Recognition of a STAS domain by a helical minibinder

The surface that this binder covers, on a STAS domain-containing protein from Limnobacter, has two characters. Helices contribute a largely nonpolar patch of leucine, valine and methionine, while the adjoining loops mix aliphatic side chains with aspartates. The binder has 64 residues and three helices. All structures and all changes in binding described here come from computation, not experiment.

Target sequence: MITLDEKDNVLQAQVQAKVIDAKTAGLVRETLMEHVPRCRRFILDLQLCQLVDSGGLAGVVMLLKGMNANQCELVLCNLNKPVTSLFQLTRMDRLFKIEADVPAAQAYFKAQA

Starting binder: MSEVDELLEVFKDNLSDEEYKIIKRFFYYDGGPDEEDLKFILKLLFDEYKNDERFVKVWRKINQ

Co-folded model of the target and the binder:
């Protein structure tokens, strides 16, 4: 369901689901929060995601809130056009740091160091 | 007619056909947002649509 790769103190997670619903978002949150506070920088790679439903969106917001509460940073990347449009239409682009791809997300964290 | 249906009329008038399809699918997929999710989503959209009287009407119903 979730593929993890840790490099340079950044934990990269690729979600292996076409639909992010409440259950999938909960699993992502549970999996990533297991690495807190050892890891404080996270990339959530949505390359395989085709759709996010309302429960999924709420769940990803819960993940962000958990990250912020623990002084962690979360970057999303590889959103396809429909998912990007959904985030813009629901104003989630104001809440999340979104980069085009994994290298851009990694560069974002490297620039802050 | 539900609050969701009223909101979709607002979106239909303000979005392109493709944007409307995306947000319509979001609101209807697997039963759509529950009441708490809807409140959260409307909070995020308020600044965008606060000048649309239909949106404000739904906003008031949900947040009373």
């Amino acid at each position: 369901m979730i593929t993890l790769d840790e490099k340079d103190n950044v934990l990269q997670a690729q979600v292996q689901a076409k639909v992010i619903d409440a259950k999938t978002a909960g699993l992502v949150r549970e999996t990533l929060m297991e690495h807190v506070p050892r890891c404080r920088r996270f990339i959530l790679d949505l390359q395989l995601c085709q759709l996010v439903d309302s429960g999924g969106l709420a769940g990803v917001v819960m993940l962000l809130k958990g990250m912020n509460a623990n002084q962690c940073e979360l970057v999303l990347c590889n959103l396809n056009k429909p998912v990007t449009s959904l985030f813009q239409l629901t104003r989630m682009d104001r809440l999340f740091k979104i980069e085009a791809d994994v290298p851009a997300a990694q560069a974002y964290f490297k620039a802050q160091a | 007619m539900s609050e969701v249906d009223e909101l979709l009329e607002v979106f239909k008038d303000n979005l392109s056909d493709e944007e409307y399809k995306i947000i319509k699918r979001f609101f209807y997929y697997d039963g759509g947002p529950d009441e708490e999710d809807l409140k959260f989503i409307l909070k995020l959209l308020f600044d965008e649509y606060k000048n649309d009287e239909r949106f404000v009407k739904v906003w008031r119903k949900i947040n009373q």

In the starting model, the binder's second helix lies against target L86 and L89, the following loop reaches target V19, L51, D53 and S54, and the third helix covers target V61, T90 and M92. Each round applies several mutations to the working design, the best binder so far.

1. The first mutations are E19S/Y29V/L45A. Binder E19 rests on target L89, Y29 on target V19, L51 and D53, and L45 on target T90. The set is predicted to be very harmful. No reliable complex emerges, possibly because shortening all three side chains removes packing from separate parts of the interface at once.

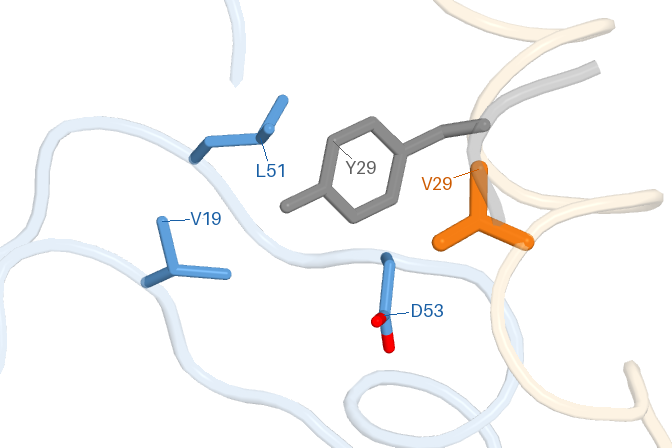
Y29V beside target V19, L51 and D53, with the old side chain in gray, the new one in orange and target residues in blue. These views use one predicted model apiece and draw its polar contacts as dashes; the description keeps to bonds found in a majority of the models.

2. I22V/F40Y/L44V/D47E alters both contacting helices. Binder I22 meets target S85, L86 and L89, F40 and L44 share target M92, and D47 grazes target R94. Predicted affinity is much lower, and the binder's placement is uncertain. Conservative as they look, the shorter valines may leave gaps, and the tyrosine hydroxyl may suit its nonpolar surroundings poorly.

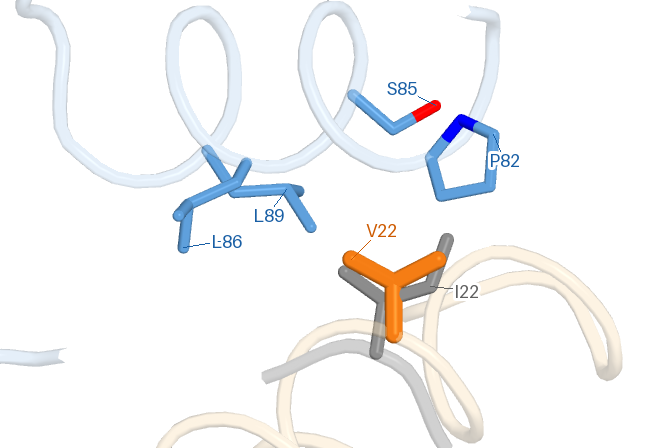
I22V with target P82, S85, L86 and L89.

3. F26L/L44K/L45K replaces a ring that touches target D53, S54, L57 and L86, and leucines that cover target T90, M92 and L95. The variant is predicted to bind far worse and finds no convincing position. Burying lysine charges against a mostly hydrophobic patch is a plausible cause, though the lost ring could contribute.

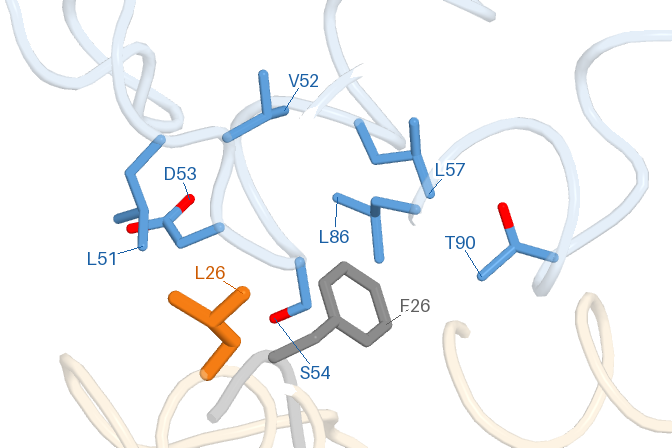
F26L, laid onto the earlier design's pose, with target D53, S54, L57 and L86.

4. F26V/F27L/D37E/N51D changes the same ring, along with binder D37, which skims target S54, G55 and A58, and two residues without lasting target contact. It scores far below the working design. With no dependable pose, damage to the interface cannot be told from damage to the binder's own fold.

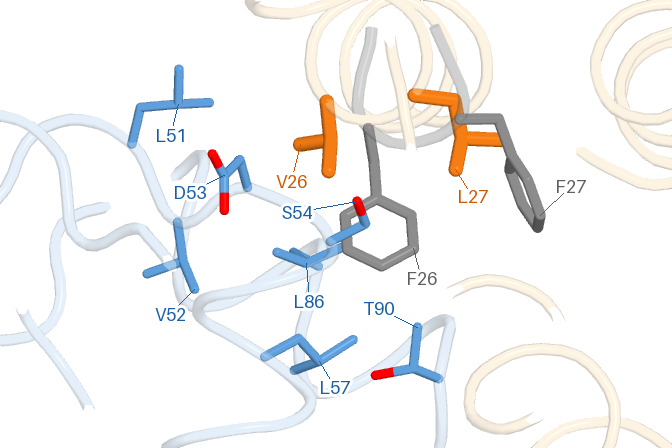
F26V/F27L near target D53, S54, L57 and L86.

5. In I22W/F26L/Y29H/D37N, the first three positions span the target from L89 across to V19, while binder D37 lies at the margin. The combination is predicted to be severely damaging, leaving the binding mode unresolved. Tryptophan may be too bulky beside target S85 and L86, but no single mutation can be blamed.

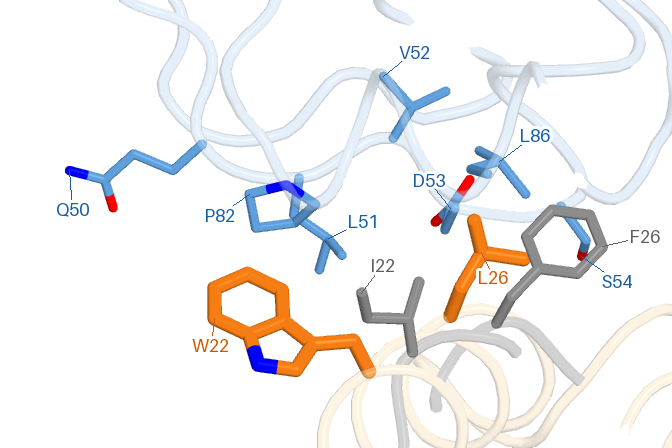
I22W/F26L with target L51, D53, S54, P82 and L86.

6. E19L/R25H/E48L exchanges charged binder residues that respectively touch target L89, touch L51 and brush R91. Binding is predicted to be far worse, and the starting binder remains the working design. The modelled complex is too uncertain for its contacts to explain why.

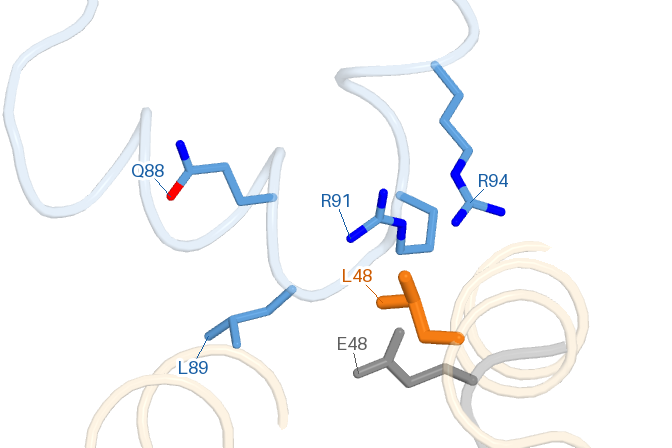
E48L, superimposed on the earlier design's pose, with target Q88, L89, R91 and R94.

7. I23M/E48Q acts on an isoleucine lying against target L89 and the glutamate at the edge of target R91. The pair is predicted to be helpful and is carried forward. Binder M23 reaches target T90 as well as L89, and Q48 settles against target R91. Binder F26 gains a backbone-to-backbone hydrogen bond with target S54, while I22 leaves target L89. Flexible, unbranched methionine may let the helix seat better, although the glutamine could matter as much.

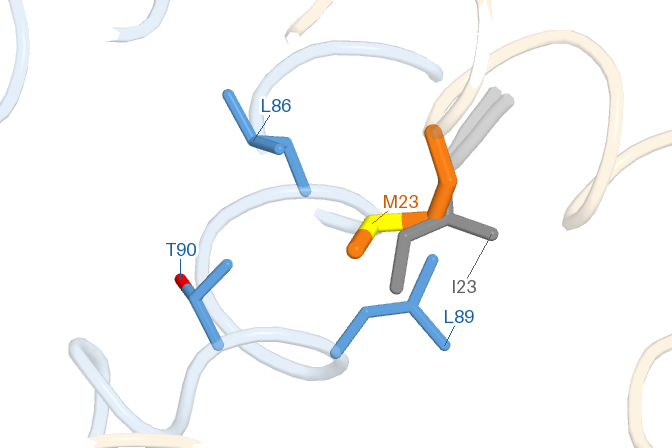
I23M with target L86, L89 and T90.

8. Next comes K21Q/F26V/Y29H/K43G. Neither lysine holds the target; binder F26 contacts target D53, S54, L57, L86 and T90, and Y29 covers target V19, L51 and D53. Predicted affinity is higher, and this becomes the working design. Binder H29 keeps the tyrosine's contacts and adds a hydrogen bond to target D53. Binder V26 gives up target L57 and T90 but retains the backbone bond, while F27 reaches target S54 and F40 extends to target M62 and K65. Supplying the aspartate with a polar partner may be part of the benefit.

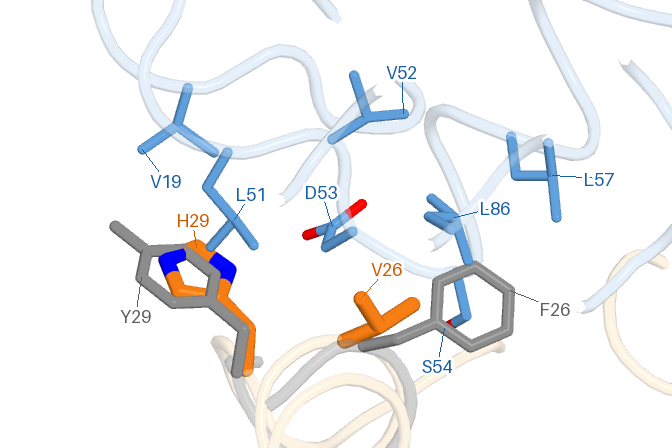
F26V/Y29H among target V19, L51, D53, S54 and L86.

9. F27Y/P33V/D37L/F40L involves binder F27 and P33 on target S54, D37 on target A58, and F40 across target A58, V61, M62 and K65. The result scores far below the working design and cannot be placed with confidence. Losing both the proline's rigidity and the broad ring at position 40 may undermine this side of the interface.

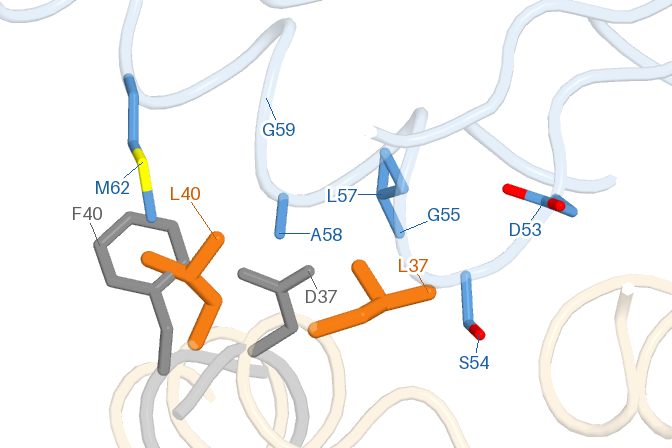
D37L/F40L, laid onto the earlier design's pose, with target S54, G55, A58 and M62.

10. E18T/P33L/F40T revisits binder P33, on target S54, and F40, on the helix beyond it, and adds E18, which only brushes target K81. It is predicted to bind worse. Binder L33 still meets target S54, and T40 keeps target A58, V61 and M62 but falls short of K65. A small polar side chain probably covers this helical face less well than phenylalanine.

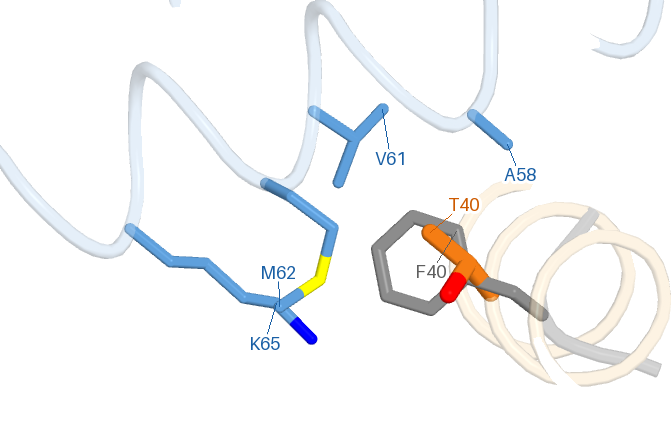
F40T facing target A58, V61, M62 and K65.

11. Q21K/V26F/H29Y restores three starting residues while leaving G43 in place. Binder Q21 has no steady partner, V26 touches target D53, S54 and L86, and H29 is hydrogen-bonded to target D53. The reversal is predicted to be very harmful. That bond disappears, as do the contacts of binder F27 with target S54 and of F40 with target M62 and K65. K43G alone therefore does not explain round 8, and the wider reach of F26 apparently fails to offset these losses.

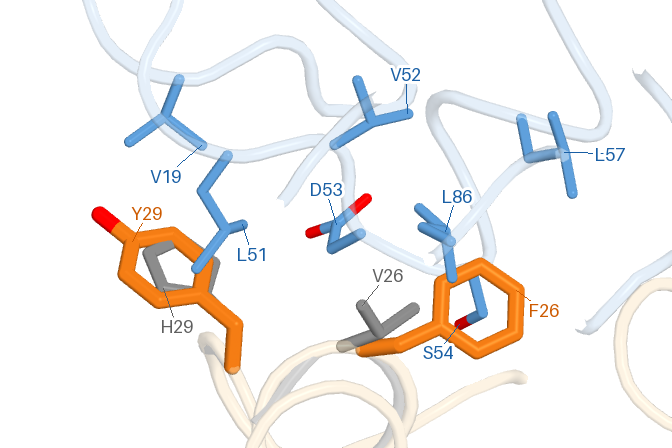
V26F/H29Y among target V19, L51, D53, S54 and L86.

12. E19Q/I41A/L45I/D47E changes binder E19 on target L89, I41 on target S54 and A58, L45 on target T90, and the noncontacting D47. Predicted affinity is much lower. Binder Q19 and I45 keep their partners, but A41 scarcely reaches target S54, and F27 and P33 lose it too. Loosened packing around that serine is a likely contributor.

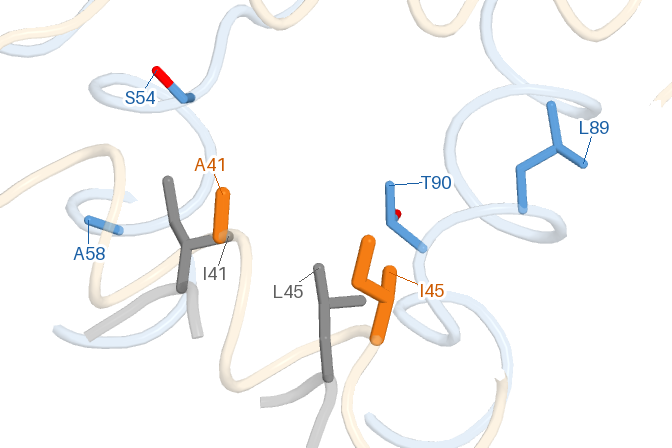
I41A/L45I with target S54, A58, L89 and T90.

13. L44K/L45I/Q48R falls within the third helix. Binder L44 lies on target V61 and M92, L45 lies on target T90, and Q48 now bonds to the backbone of target L89 while leaning on R91. The set is predicted to be highly damaging, with no trustworthy pose. As in round 3, lysine would face nonpolar residues, and the new arginine may be repelled by target R91.

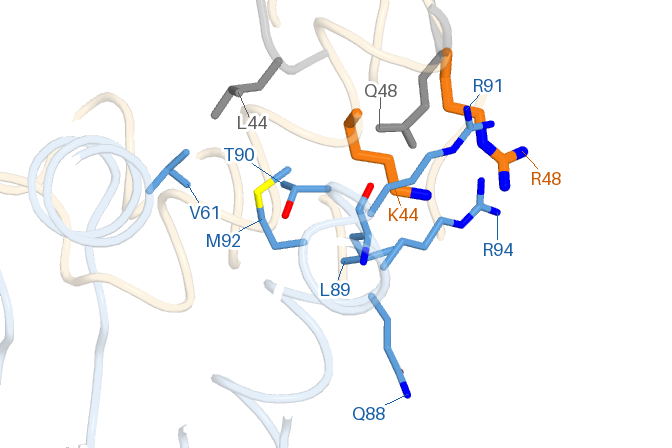
L44K/Q48R, overlaid on the earlier design's pose, with target V61, L89, R91 and M92.

14. R25W/G32E/P33A/F40P replaces binder R25 on target L51, G32 and P33 beside target S54, and F40 on the stretch from target A58 to K65. The variant scores far below the working design. Binder W25 spreads over target V19, L51, V52 and D53, yet P40 loses target M62 and K65, and A33 hardly touches target S54. Proline may also distort the third helix, outweighing any gain from the tryptophan.

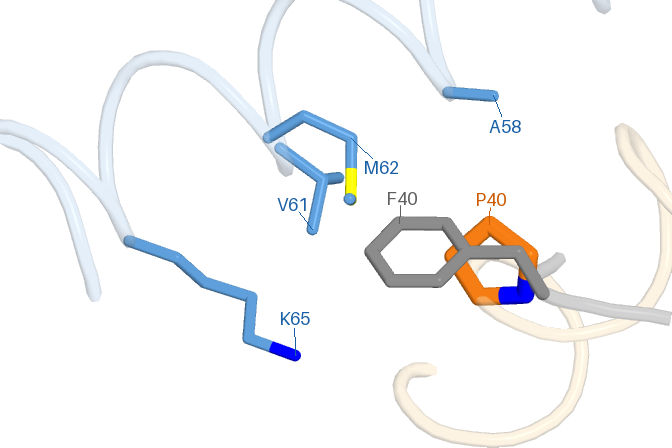
F40P opposite target A58, V61, M62 and K65.

15. R25E/H29N/F40L/Q48Y alters the binder residues hydrogen-bonded to target D53 and L89, together with R25 on target L51 and the F40 ring over target V61 and M62. It is predicted to bind far worse. No firm arrangement is found, so the loss of those bonds and of aromatic coverage is only a possible explanation.

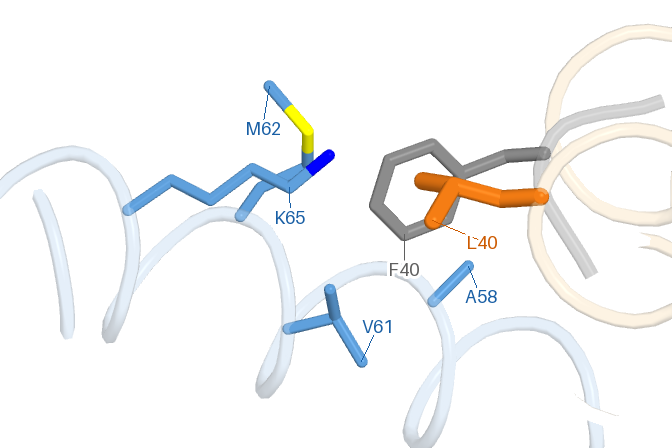
F40L with target A58, V61, M62 and K65.

16. E6Q/D37E/D52N neutralizes two binder acids that lack steady target contact and lengthens D37, which rests on target A58. The change is predicted to be advantageous and joins the working design. Binder E37 only grazes target A22, G55 and A58, and Q6 and N52 find no partner, so contacts do not explain the gain. A less negative binder may be better suited to the target's loop aspartates.

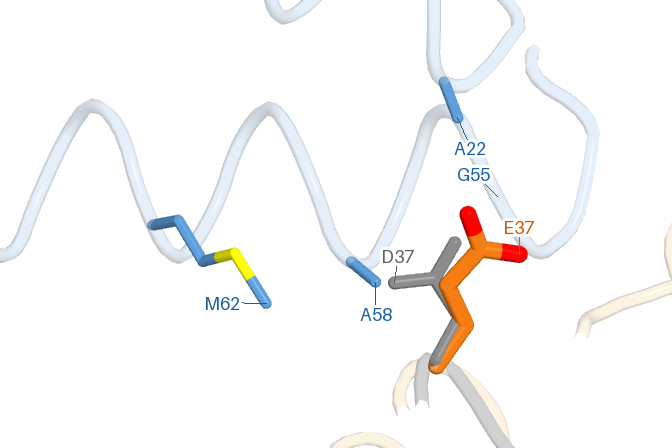
D37E near target A22, G55, A58 and M62.

17. F11L/P33A pairs a first-helix residue that does not engage the target with the proline on target S54. Predicted affinity is lower. Binder A33 barely reaches the serine, F27 leaves it, and F40 loses target M62 and K65. A new hydrogen bond from binder E37 to target S54 seems insufficient compensation, and F11L might separately disturb the fold.

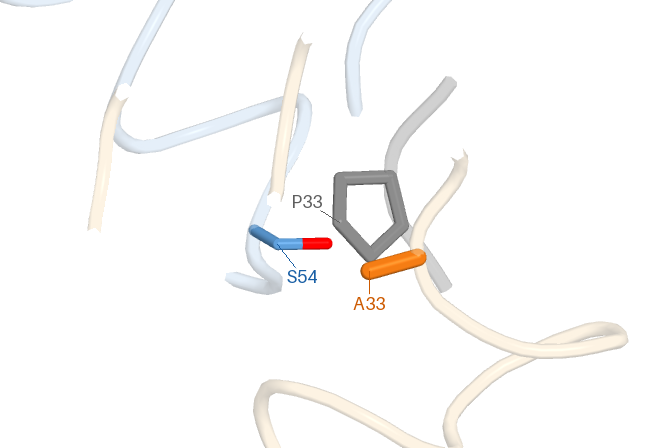
P33A beside target S54.

18. G32S/L45I changes a loop glycine that skims target S54 and the leucine on target T90. These modest substitutions are predicted to be very damaging, and no credible complex results. The loop may need a backbone conformation that favors glycine, or beta-branched isoleucine may fit the helix poorly; this round cannot separate the two.

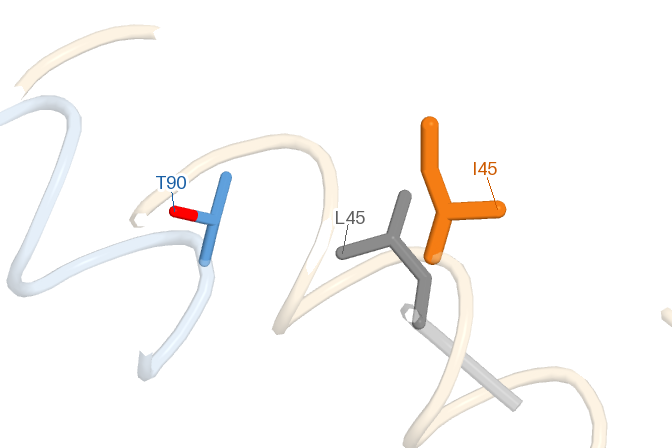
L45I, laid onto the earlier design's pose, with target T90.

19. D17E/P33A combines an aspartate lacking steady target contact with the proline that meets target S54. The variant scores far below the working design. As in round 17, binder A33 draws back from the serine, F27 loses it and E37 bonds to it. The repetition suggests that proline organizes this loop, although the contacts do not explain the larger penalty here.

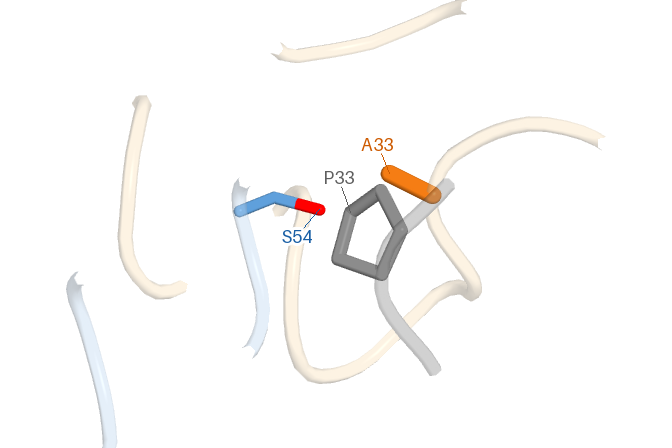
P33A next to target S54.

The best design overall is that of round 16, which carries E6Q/K21Q/I23M/F26V/Y29H/D37E/K43G/E48Q/D52N. It is predicted to bind far better than the starting binder, and its interface is modelled with confidence.

Final binder: MSEVDQLLEVFKDNLSDEEYQIMKRVFYHDGGPDEEELKFILGLLFDQYKNNERFVKVWRKINQ

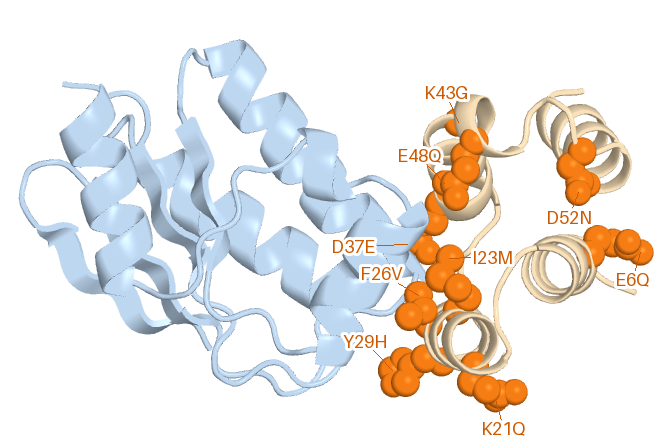
The final complex, with the target in pale blue, the binder in pale orange and side chains that differ from the start as orange spheres.

The predictions favor a binder that fits closely around target D53 and S54. Valine at binder position 26 keeps a backbone hydrogen bond to the serine, histidine at 29 bonds to the aspartate, and F27, P33 and I41 gather around the serine. Context matters, since V26 and H29 appear together in an improved design but separately in poorly scoring ones.

On the target's helices, the predictions favor substantial nonpolar side chains: binder M23 on target L89, F40 across target A58, V61, M62 and K65, L44 on target V61 and M92, and L45 on target T90. At the rim, a neutral glutamine at binder position 48 suits target R91 and the backbone of L89, and fewer acidic residues outside the interface may help.

Because mutations always come in groups, the warnings are inferences. The predictions disfavor designs that put lysine against the hydrophobic patch, shrink binder I41 or L44, replace F40 or L45 even with close relatives, or give up the G32 and P33 pair in the loop.